Designing a minibinder against a Streptomyces head-tail adaptor protein

The target is a head-tail adaptor protein from Streptomyces, or possibly one domain of it.

Target sequence: MGTERVWAYRVEEPHGSHGWRPHGGPSHRWRGRVTTESRSEDAKYVAALVTTDLVTEWKVNGVSEQHVRVIVWAGEEGTGPEDAVFTLEIRPNVDGK

Starting minibinder, 88 residues: SYYEDIELLKSMRDKYLGNEYPTKAAGHLYEVLEYEDENYYRMFLIFPAEEENEYYVFDRLAEKNEDGSYTLVDKRAYEVSEEELLNQ

Backbone model:
């Protein structure tokens, strides 16, 4: 078949002064695994796919953009961006915050 | 209908961005091109790929319901080169 690779991801939101927590609360909806089938579908692709699903959900549900980060690991879920292959942070452009 | 989606993407890009397409050097993480009419909402998210001058494109199509909500009806993903996006 193709070149299959497994990626773990977690979306996090700010919590406290400098901390982060899983986005979506206890549902764990925005963490999981993605299997890719080609070499061009790498960690950046996975982050892009997850980001697309987030933005689509926000738009479809009439929710403003959220401050989140999308963390991607090769294989198994890690601790945070420090051991990730790729991290993408979305910062909404709003006045006063 | 991959080619049809590419031509629509180029048309929307030209409408919103002129002939300027966000580049990795511009510091953009991704771009969103949106189309909305009475019946549909469509969105393209364009991310730089790992390969230079290549981009991931995610295409999402939603139908607008009468009560103002949306129903997602199509999802596509593909990779295009910068030249494919800029050549018209």
């Amino acid at each position: 078949m193709g070149t299959e690779r497994v990626w773990a991801y977690r979306v996090e939101e700010p919590h406290g002064s400098h901390g982060w927590r899983p986005h979506g609360g206890p549902s764990h909806r925005w963490r999981g695994r993605v299997t890719t089938e080609s070499r061009s579908e790498d960690a950046k692709y996975v982050a892009a796919l997850v980001t697309t699903d987030l933005v689509t959900e926000w738009k479809v549900n009439g929710v403003s953009e959220q401050h989140v980060r999308v963390i991607v690991w090769a294989g198994e879920e890690g601790t945070g961006p420090e051991d990730a292959v790729f991290t993408l942070e979305i910062r909404p452009n709003v006045d006063g915050k | 209908s991959y080619y049809e989606d590419i031509e629509l993407l180029k048309s929307m890009r030209d409408k919103y961005l002129g002939n300027e397409y966000p580049t990795k050097a511009a510091g953009h993480l991704y771009e969103v091109l949106e189309y909305e009419d009475e019946n549909y909402y469509r969105m393209f998210l364009i991310f730089p790929a790992e390969e230079e001058n290549e981009y991931y494109v995610f295409d999402r199509l939603a139908e607008k319901n009468e009560d103002g909500s949306y129903t997602l009806v199509d999802k596509r993903a593909y990779e295009v080169s910068e030249e494919e996006l800029l050549n018209q």

The site is a helical face of the target running from Lys44 to Val60, flanked by a loop at Ser40 to Asp42 and a strand at Thr87 to Ile90. The binder meets it mainly with side chains from four strands. All structures and outcomes here come from prediction, and none has been measured. Each mutant is made from the best design so far, initially the starting binder, and every mutation is in the binder.

The complex between the target and the p.Phe47Asn/p.Tyr56His mutant is predicted to be far less tight than the starting complex. In the binder's second strand, Phe47 rests against target Ala48 and Thr51, whereas asparagine keeps only Ala48. In its third strand, His56 retains the tyrosine's contacts with target Tyr45 and the Ser40 backbone but loses those with Asp42 and Lys44. The binder also shifts, and neither mutation can be blamed alone.

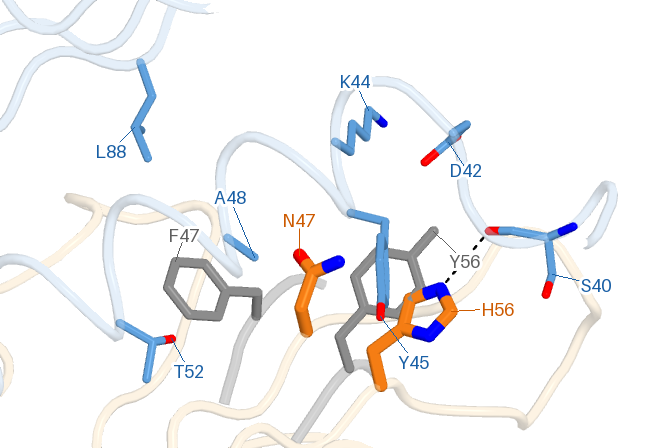
The p.Phe47Asn/p.Tyr56His mutations, with old side chains gray, new ones orange and target residues blue, including Ser40, Asp42, Tyr45 and Ala48. Only one of the repeated predictions is pictured each time, with dashes for its possible hydrogen bonds; the text follows the consensus of the predictions, so the two can differ.

For the binder in complex with the target, p.Glu79Phe is modelled as a roughly affinity-neutral change. This fourth-strand position trades a hydrogen bond to target Ser40 for packing against the same residue, apparently an even exchange. The mutation is not kept.

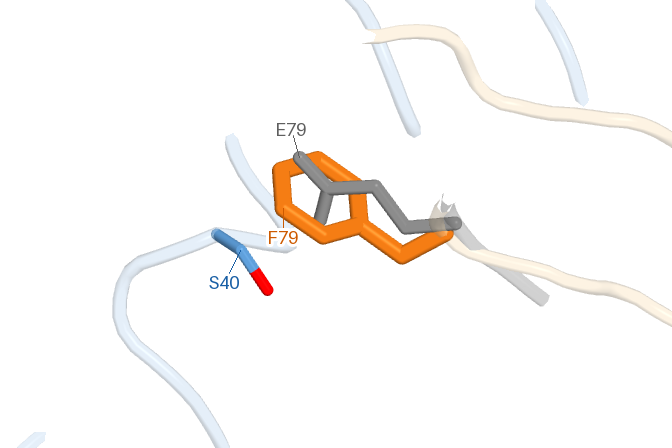
The p.Glu79Phe mutation beside target Ser40.

The expected effect of p.Phe47Lys/p.Glu50His on affinity is strongly detrimental. The mutant cannot be placed reliably on the target. Lysine brings a charge to where a ring covered target Ala48 and Thr51, which may outweigh any relief from removing the binder's loop Glu50 near target Asp42, though the two effects are not separated.

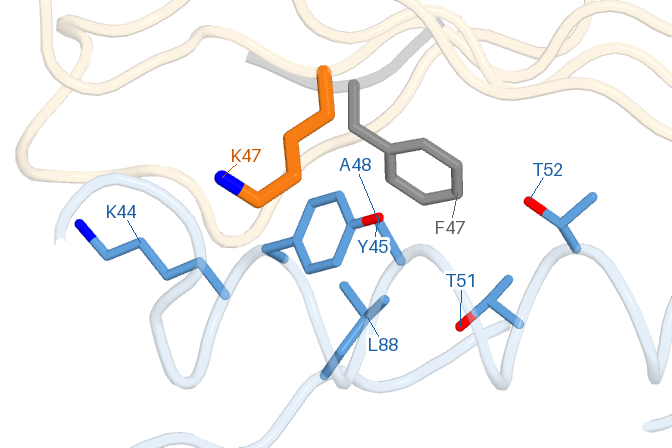
The p.Phe47Lys mutation among target residues including Ala48, Thr51 and Leu88.

The predicted consequence of p.Tyr56Asn/p.Leu72Phe is weakened binding. Binder Asn56 only grazes target Lys44, giving up the tyrosine's packing and its hydrogen bonds to Ser40 and Asp42. In the binder's fourth strand, Phe72 meets target Thr56 as leucine did. The pose shifts, and binder Phe47 leaves target Thr51. Losing the tyrosine seems the likelier cause, but it is not tested alone.

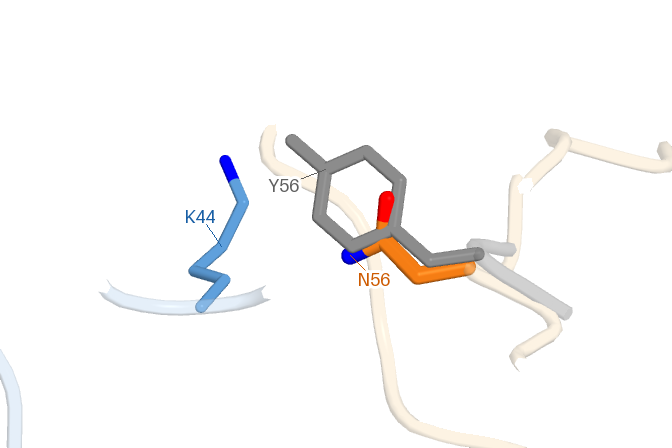
The p.Tyr56Asn mutation near target Lys44, with the old binder overlaid on the new pose.

Modelling suggests that p.Leu45Tyr/p.Pro48Tyr severely hinders recognition of the target. In the binder's second strand, Leu45 lies against target Thr52 and Val55, while Pro48 just brushes target Lys44. With both replaced, no dependable complex emerges. A buried hydroxyl or the loss of proline's backbone constraint could be responsible.

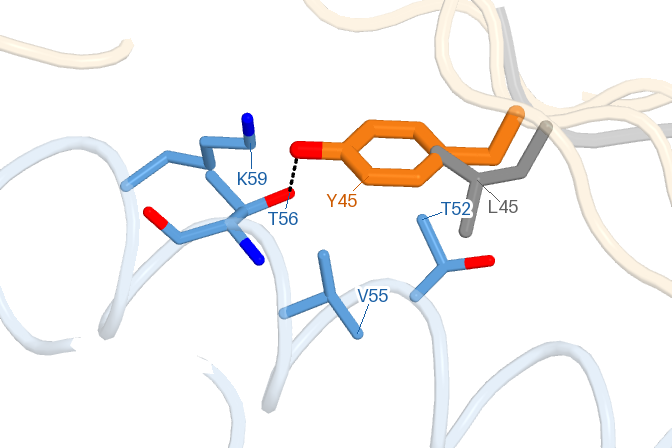
The p.Leu45Tyr mutation with target Thr52, Val55, Thr56 and Lys59.

With p.Val32Tyr in place, the binder is expected to bind the target far worse. Val32, in the binder's first strand, has no consistent contact with the target, and the mutant's placement is uncertain. The contacts do not explain the loss.

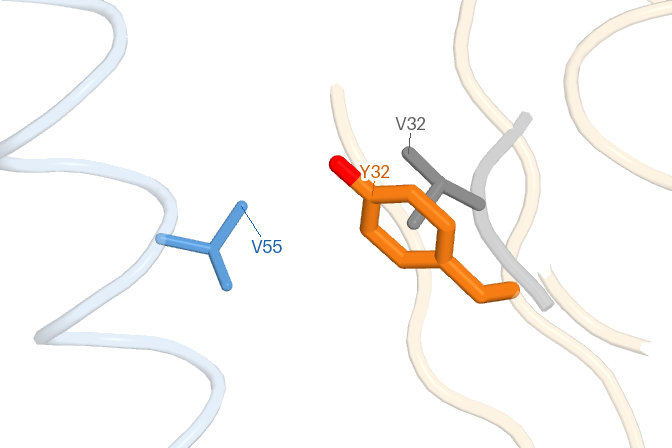
The p.Val32Tyr mutation near target Val55.

The complex with the p.Lys75His mutant is computed to be far less tight than the starting one. Lys75, in the binder's fourth strand, only just reaches target Asp53, and the mutant has no trustworthy pose. Histidine is shorter and mostly uncharged, so an attraction may be lost, although so faint a contact hardly accounts for the size of the drop.

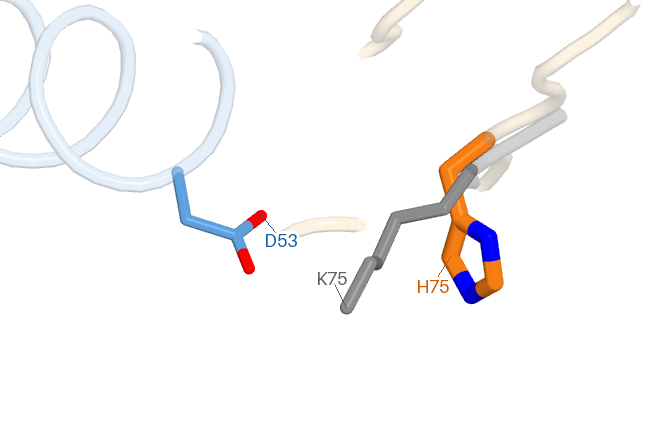
The p.Lys75His mutation near target Asp53, with the mutant overlaid on the earlier design's pose.

For the bound minibinder, p.Phe58Val is predicted to be a strongly affinity-reducing change. From the binder's third strand, Phe58 spans target Tyr45, Ala48, Leu49 and Thr52. Valine is also nonpolar but is probably too small to cover this patch, and no convincing binding arrangement is found. The starting binder remains the best design so far.

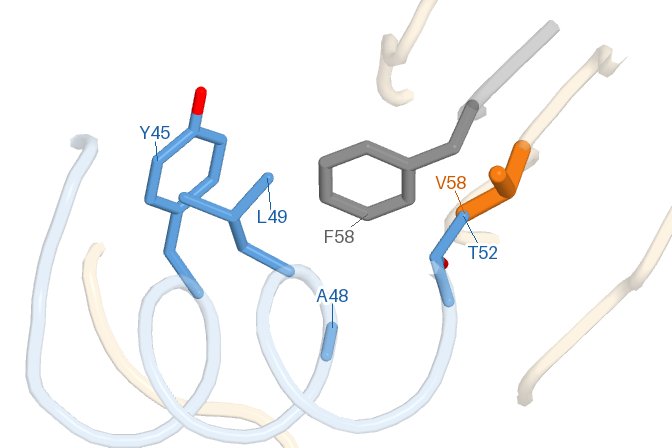
The p.Phe58Val mutation with target Tyr45, Ala48, Leu49 and Thr52, the mutant overlaid on the earlier design's pose.

The expected effect of p.Leu45Phe on affinity is beneficial. Phenylalanine keeps the leucine's partners, target Thr52 and Val55, and binder Glu34 now packs against target Lys59 as well as forming a salt bridge with it. The larger nonpolar side chain probably fills the space against the helix more completely. This mutant becomes the best design so far.

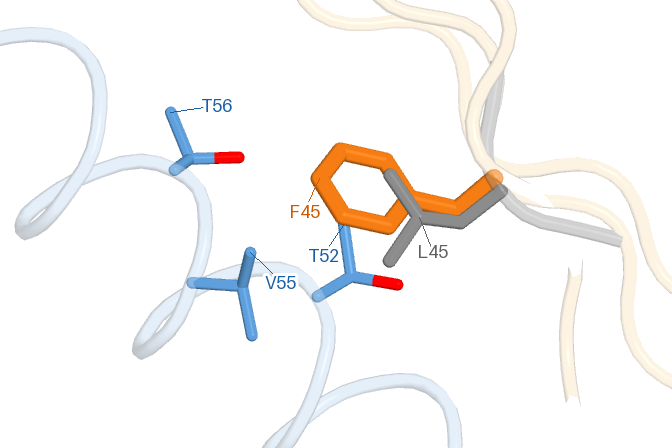
The p.Leu45Phe mutation with target Thr52, Val55 and Thr56.

The computed consequence of p.Phe47Gly is greatly weakened binding. Glycine leaves no side chain to cover target Ala48 and Thr51, and may also loosen the binder's strand. The prediction no longer settles on a clear pose.

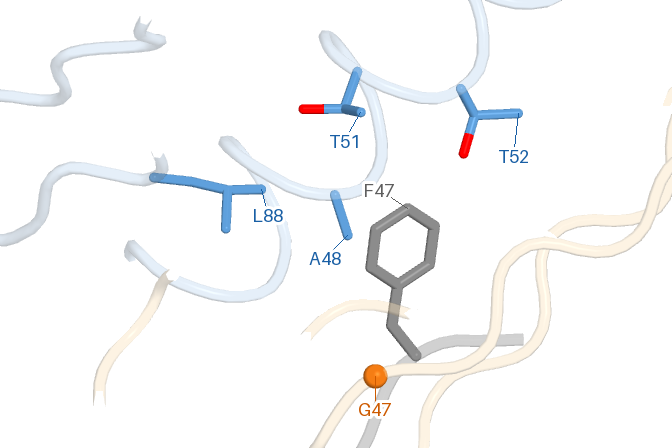
The p.Phe47Gly mutation with target Ala48, Thr51, Thr52 and Leu88.

Our model suggests that p.Phe47Glu greatly hinders recognition of the target. Glutamate still touches target Ala48 but loses Thr51, and binder Glu34 and Tyr41 stop packing against target Lys59. Together with the asparagine, lysine and glycine mutants, this points to a need for a large nonpolar side chain here.

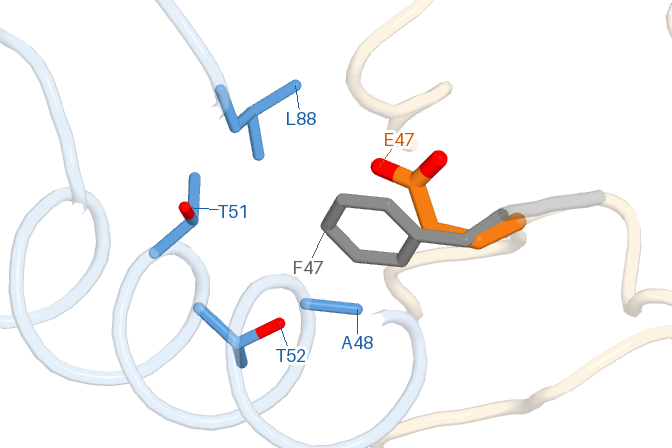
The p.Phe47Glu mutation with target Ala48, Thr51, Thr52 and Leu88.

With p.Glu50Ser/p.Asp59Arg in place, the binder is predicted to bind the target better. Binder Glu50 holds a negative charge close to target Asp42, and serine replaces that likely repulsion with a hydrogen bond. Binder position 59, in the third strand, makes no lasting target contact as either residue. Serine offers the more visible explanation, but arginine could contribute through overall charge or the fold. Both are carried forward with Phe45 in the best design so far.

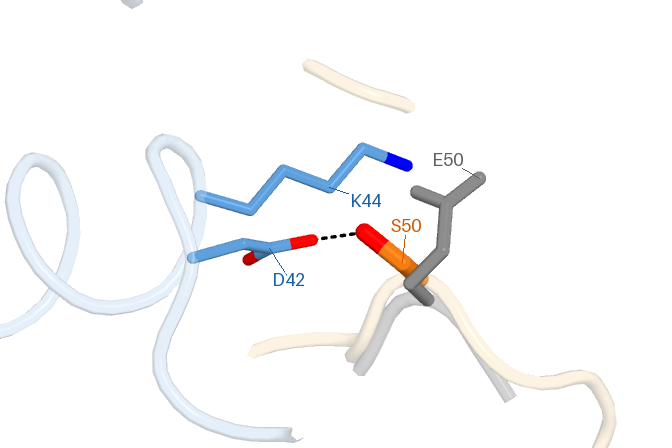
The p.Glu50Ser mutation beside target Asp42 and Lys44.

The modelled complex with the p.Tyr30Glu mutant is less tight than that of the best design so far. Tyr30 reaches from a binder loop to lie against target Thr51, while glutamate finds no stable partner. Binder Tyr41 also loses its contact with target Lys59. The ring at position 30 appears to supply packing that a flexible acid cannot.

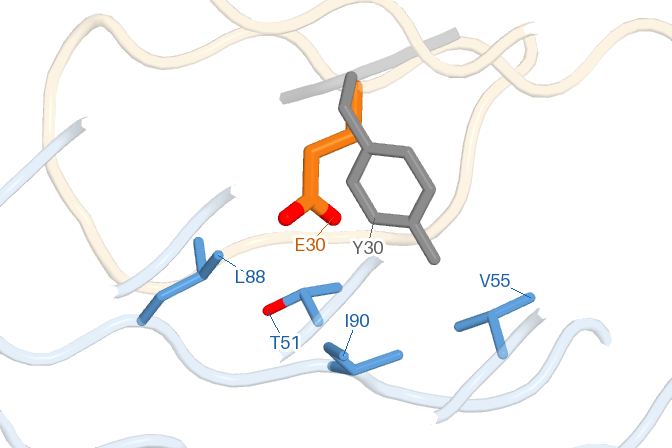
The p.Tyr30Glu mutation with target Thr51, Val55, Leu88 and Ile90.

For the binder on its target, p.His28Phe is computed to be about affinity-neutral. This loop histidine skims target Thr87, Leu88 and Glu89, whereas phenylalanine settles against target Lys44, Phe86 and Leu88. The added packing brings no clear gain, for reasons the contacts do not show, and histidine stays.

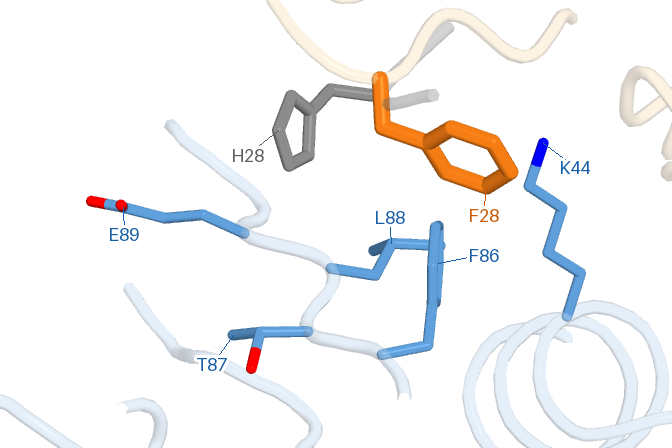
The p.His28Phe mutation with target Lys44 and Phe86 through Glu89.

For p.Val32Tyr, now made on the design carrying Phe45, Ser50 and Arg59, essentially no effect on affinity is expected. Tyrosine packs against target Lys59, which valine scarcely reaches, while binder Glu34 loses both its packing and its salt bridge to that lysine. Gain and loss may cancel, and the mutation is not kept. Its much poorer showing in the starting binder suggests that its effect depends on the surrounding sequence.

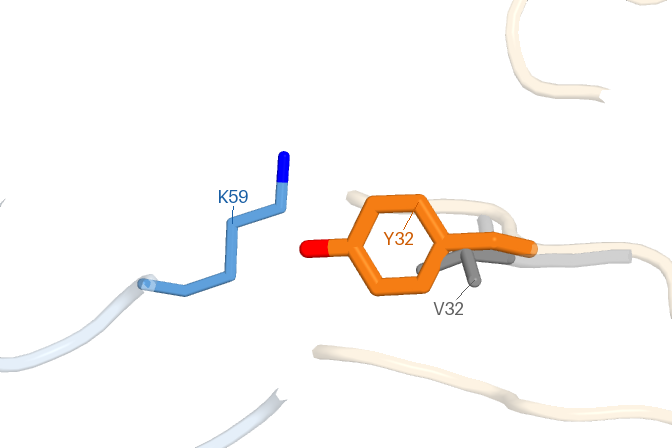
The p.Val32Tyr mutation beside target Lys59.

The predicted consequence of p.Lys24Ser is broadly preserved binding. Lys24, in a binder loop, has no regular target partner, and serine makes only glancing contact with target Glu89. Little changes at the interface, and lysine is retained.

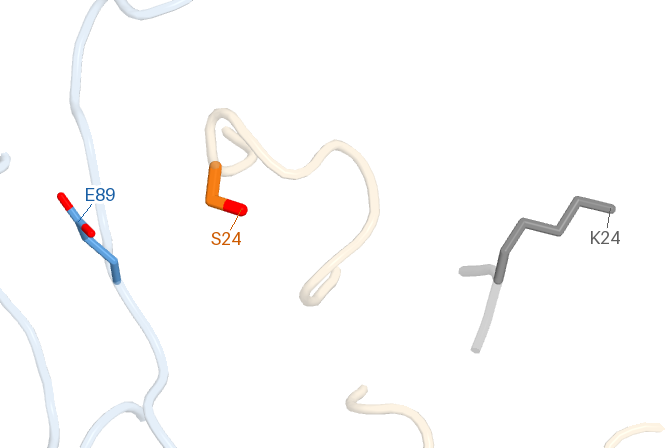
The p.Lys24Ser mutation near target Glu89, with the old binder overlaid on the new pose.

Modelling suggests that p.Tyr2Leu/p.Glu79Phe hinders recognition of the target. Position 2, in the binder's first helix, has no persistent target contact before or after. Binder Phe79 again swaps a hydrogen bond for packing at target Ser40, and binder Ala26 gains contact with target Arg91. Since p.Glu79Phe alone is about neutral in the starting binder, suspicion falls on p.Tyr2Leu, perhaps acting through the fold, but the backgrounds differ.

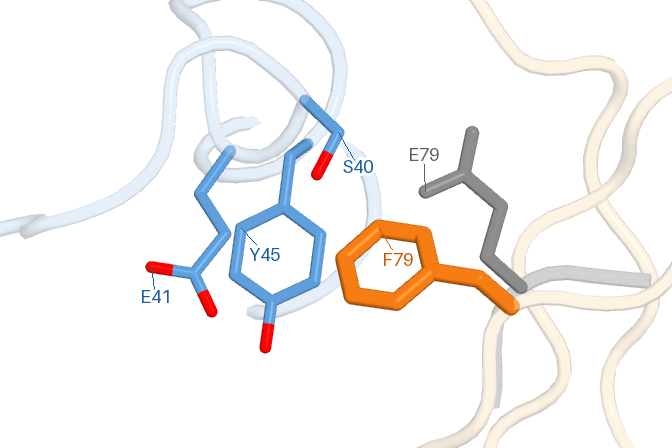
The p.Glu79Phe mutation with target Ser40, Glu41 and Tyr45.

With p.Phe45Asn in place, the binder is expected to bind the target worse. Asparagine touches and hydrogen-bonds to target Thr52 but no longer reaches Val55. Target Lys59 also loses its contacts with binder Glu34 and Met43. The new hydrogen bond apparently does not repay the lost nonpolar coverage.

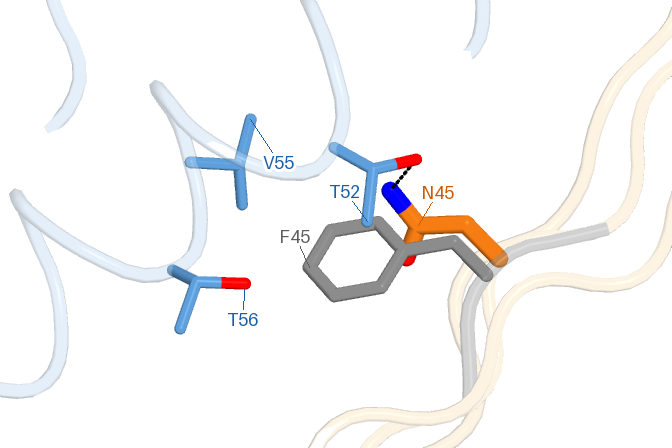
The p.Phe45Asn mutation with target Thr52, Val55 and Thr56.

The complex with the p.Tyr21Glu mutant is predicted to be about as tight as that of the best design so far. Neither side chain at this binder loop position engages the target consistently, which may be why a new charge is tolerated. The mutation is not kept.

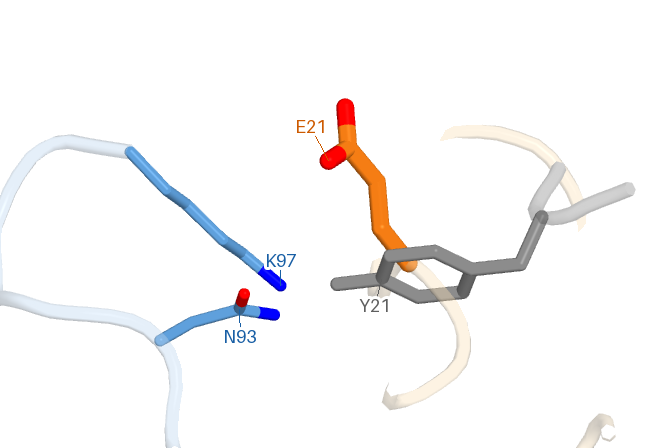
The p.Tyr21Glu mutation with target Asn93 and Lys97, the old binder overlaid on the new pose.

The best design overall is p.Leu45Phe/p.Glu50Ser/p.Asp59Arg. It is predicted to bind far better than the starting binder, and its interface is modelled with confidence.

Final sequence: SYYEDIELLKSMRDKYLGNEYPTKAAGHLYEVLEYEDENYYRMFFIFPASEENEYYVFRRLAEKNEDGSYTLVDKRAYEVSEEELLNQ

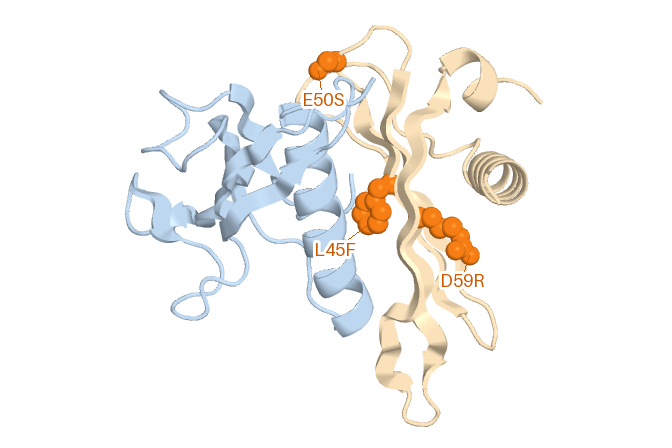
The whole final complex, with the target pale blue, the binder pale orange and the side chains that differ from the start as orange spheres.

The predictions favor a binder that lays aromatic side chains along the target helix. Binder Phe45 covers target Thr52 and Val55, Phe47 covers target Ala48, Thr51 and Leu88, and Phe58 covers target Tyr45, Ala48, Leu49 and Thr52. Binder Tyr30 adds a ring beside target Thr51. At the target's Ser40 to Asp42 loop, the favored design combines the packing and hydrogen bonds of binder Tyr56 with a small, neutral partner for target Asp42 in Ser50, whose benefit is seen only together with Arg59.

Around this core, the favored design pairs opposite charges, with binder Arg60 and Lys75 at target Asp53 and binder Glu34 at target Lys59. Binder Tyr41, Met43, Tyr70 and Leu72 cover target Thr56, Lys59 and Val60. Of these surrounding positions only Lys75 is mutated, and lysine is strongly preferred to histidine.

The predictions argue against small, polar or charged replacements for the interface rings, and probably against an acid beside target Asp42. They show little to gain from an extra ring at binder position 28 or 79, and tyrosine at position 32 is neutral at best.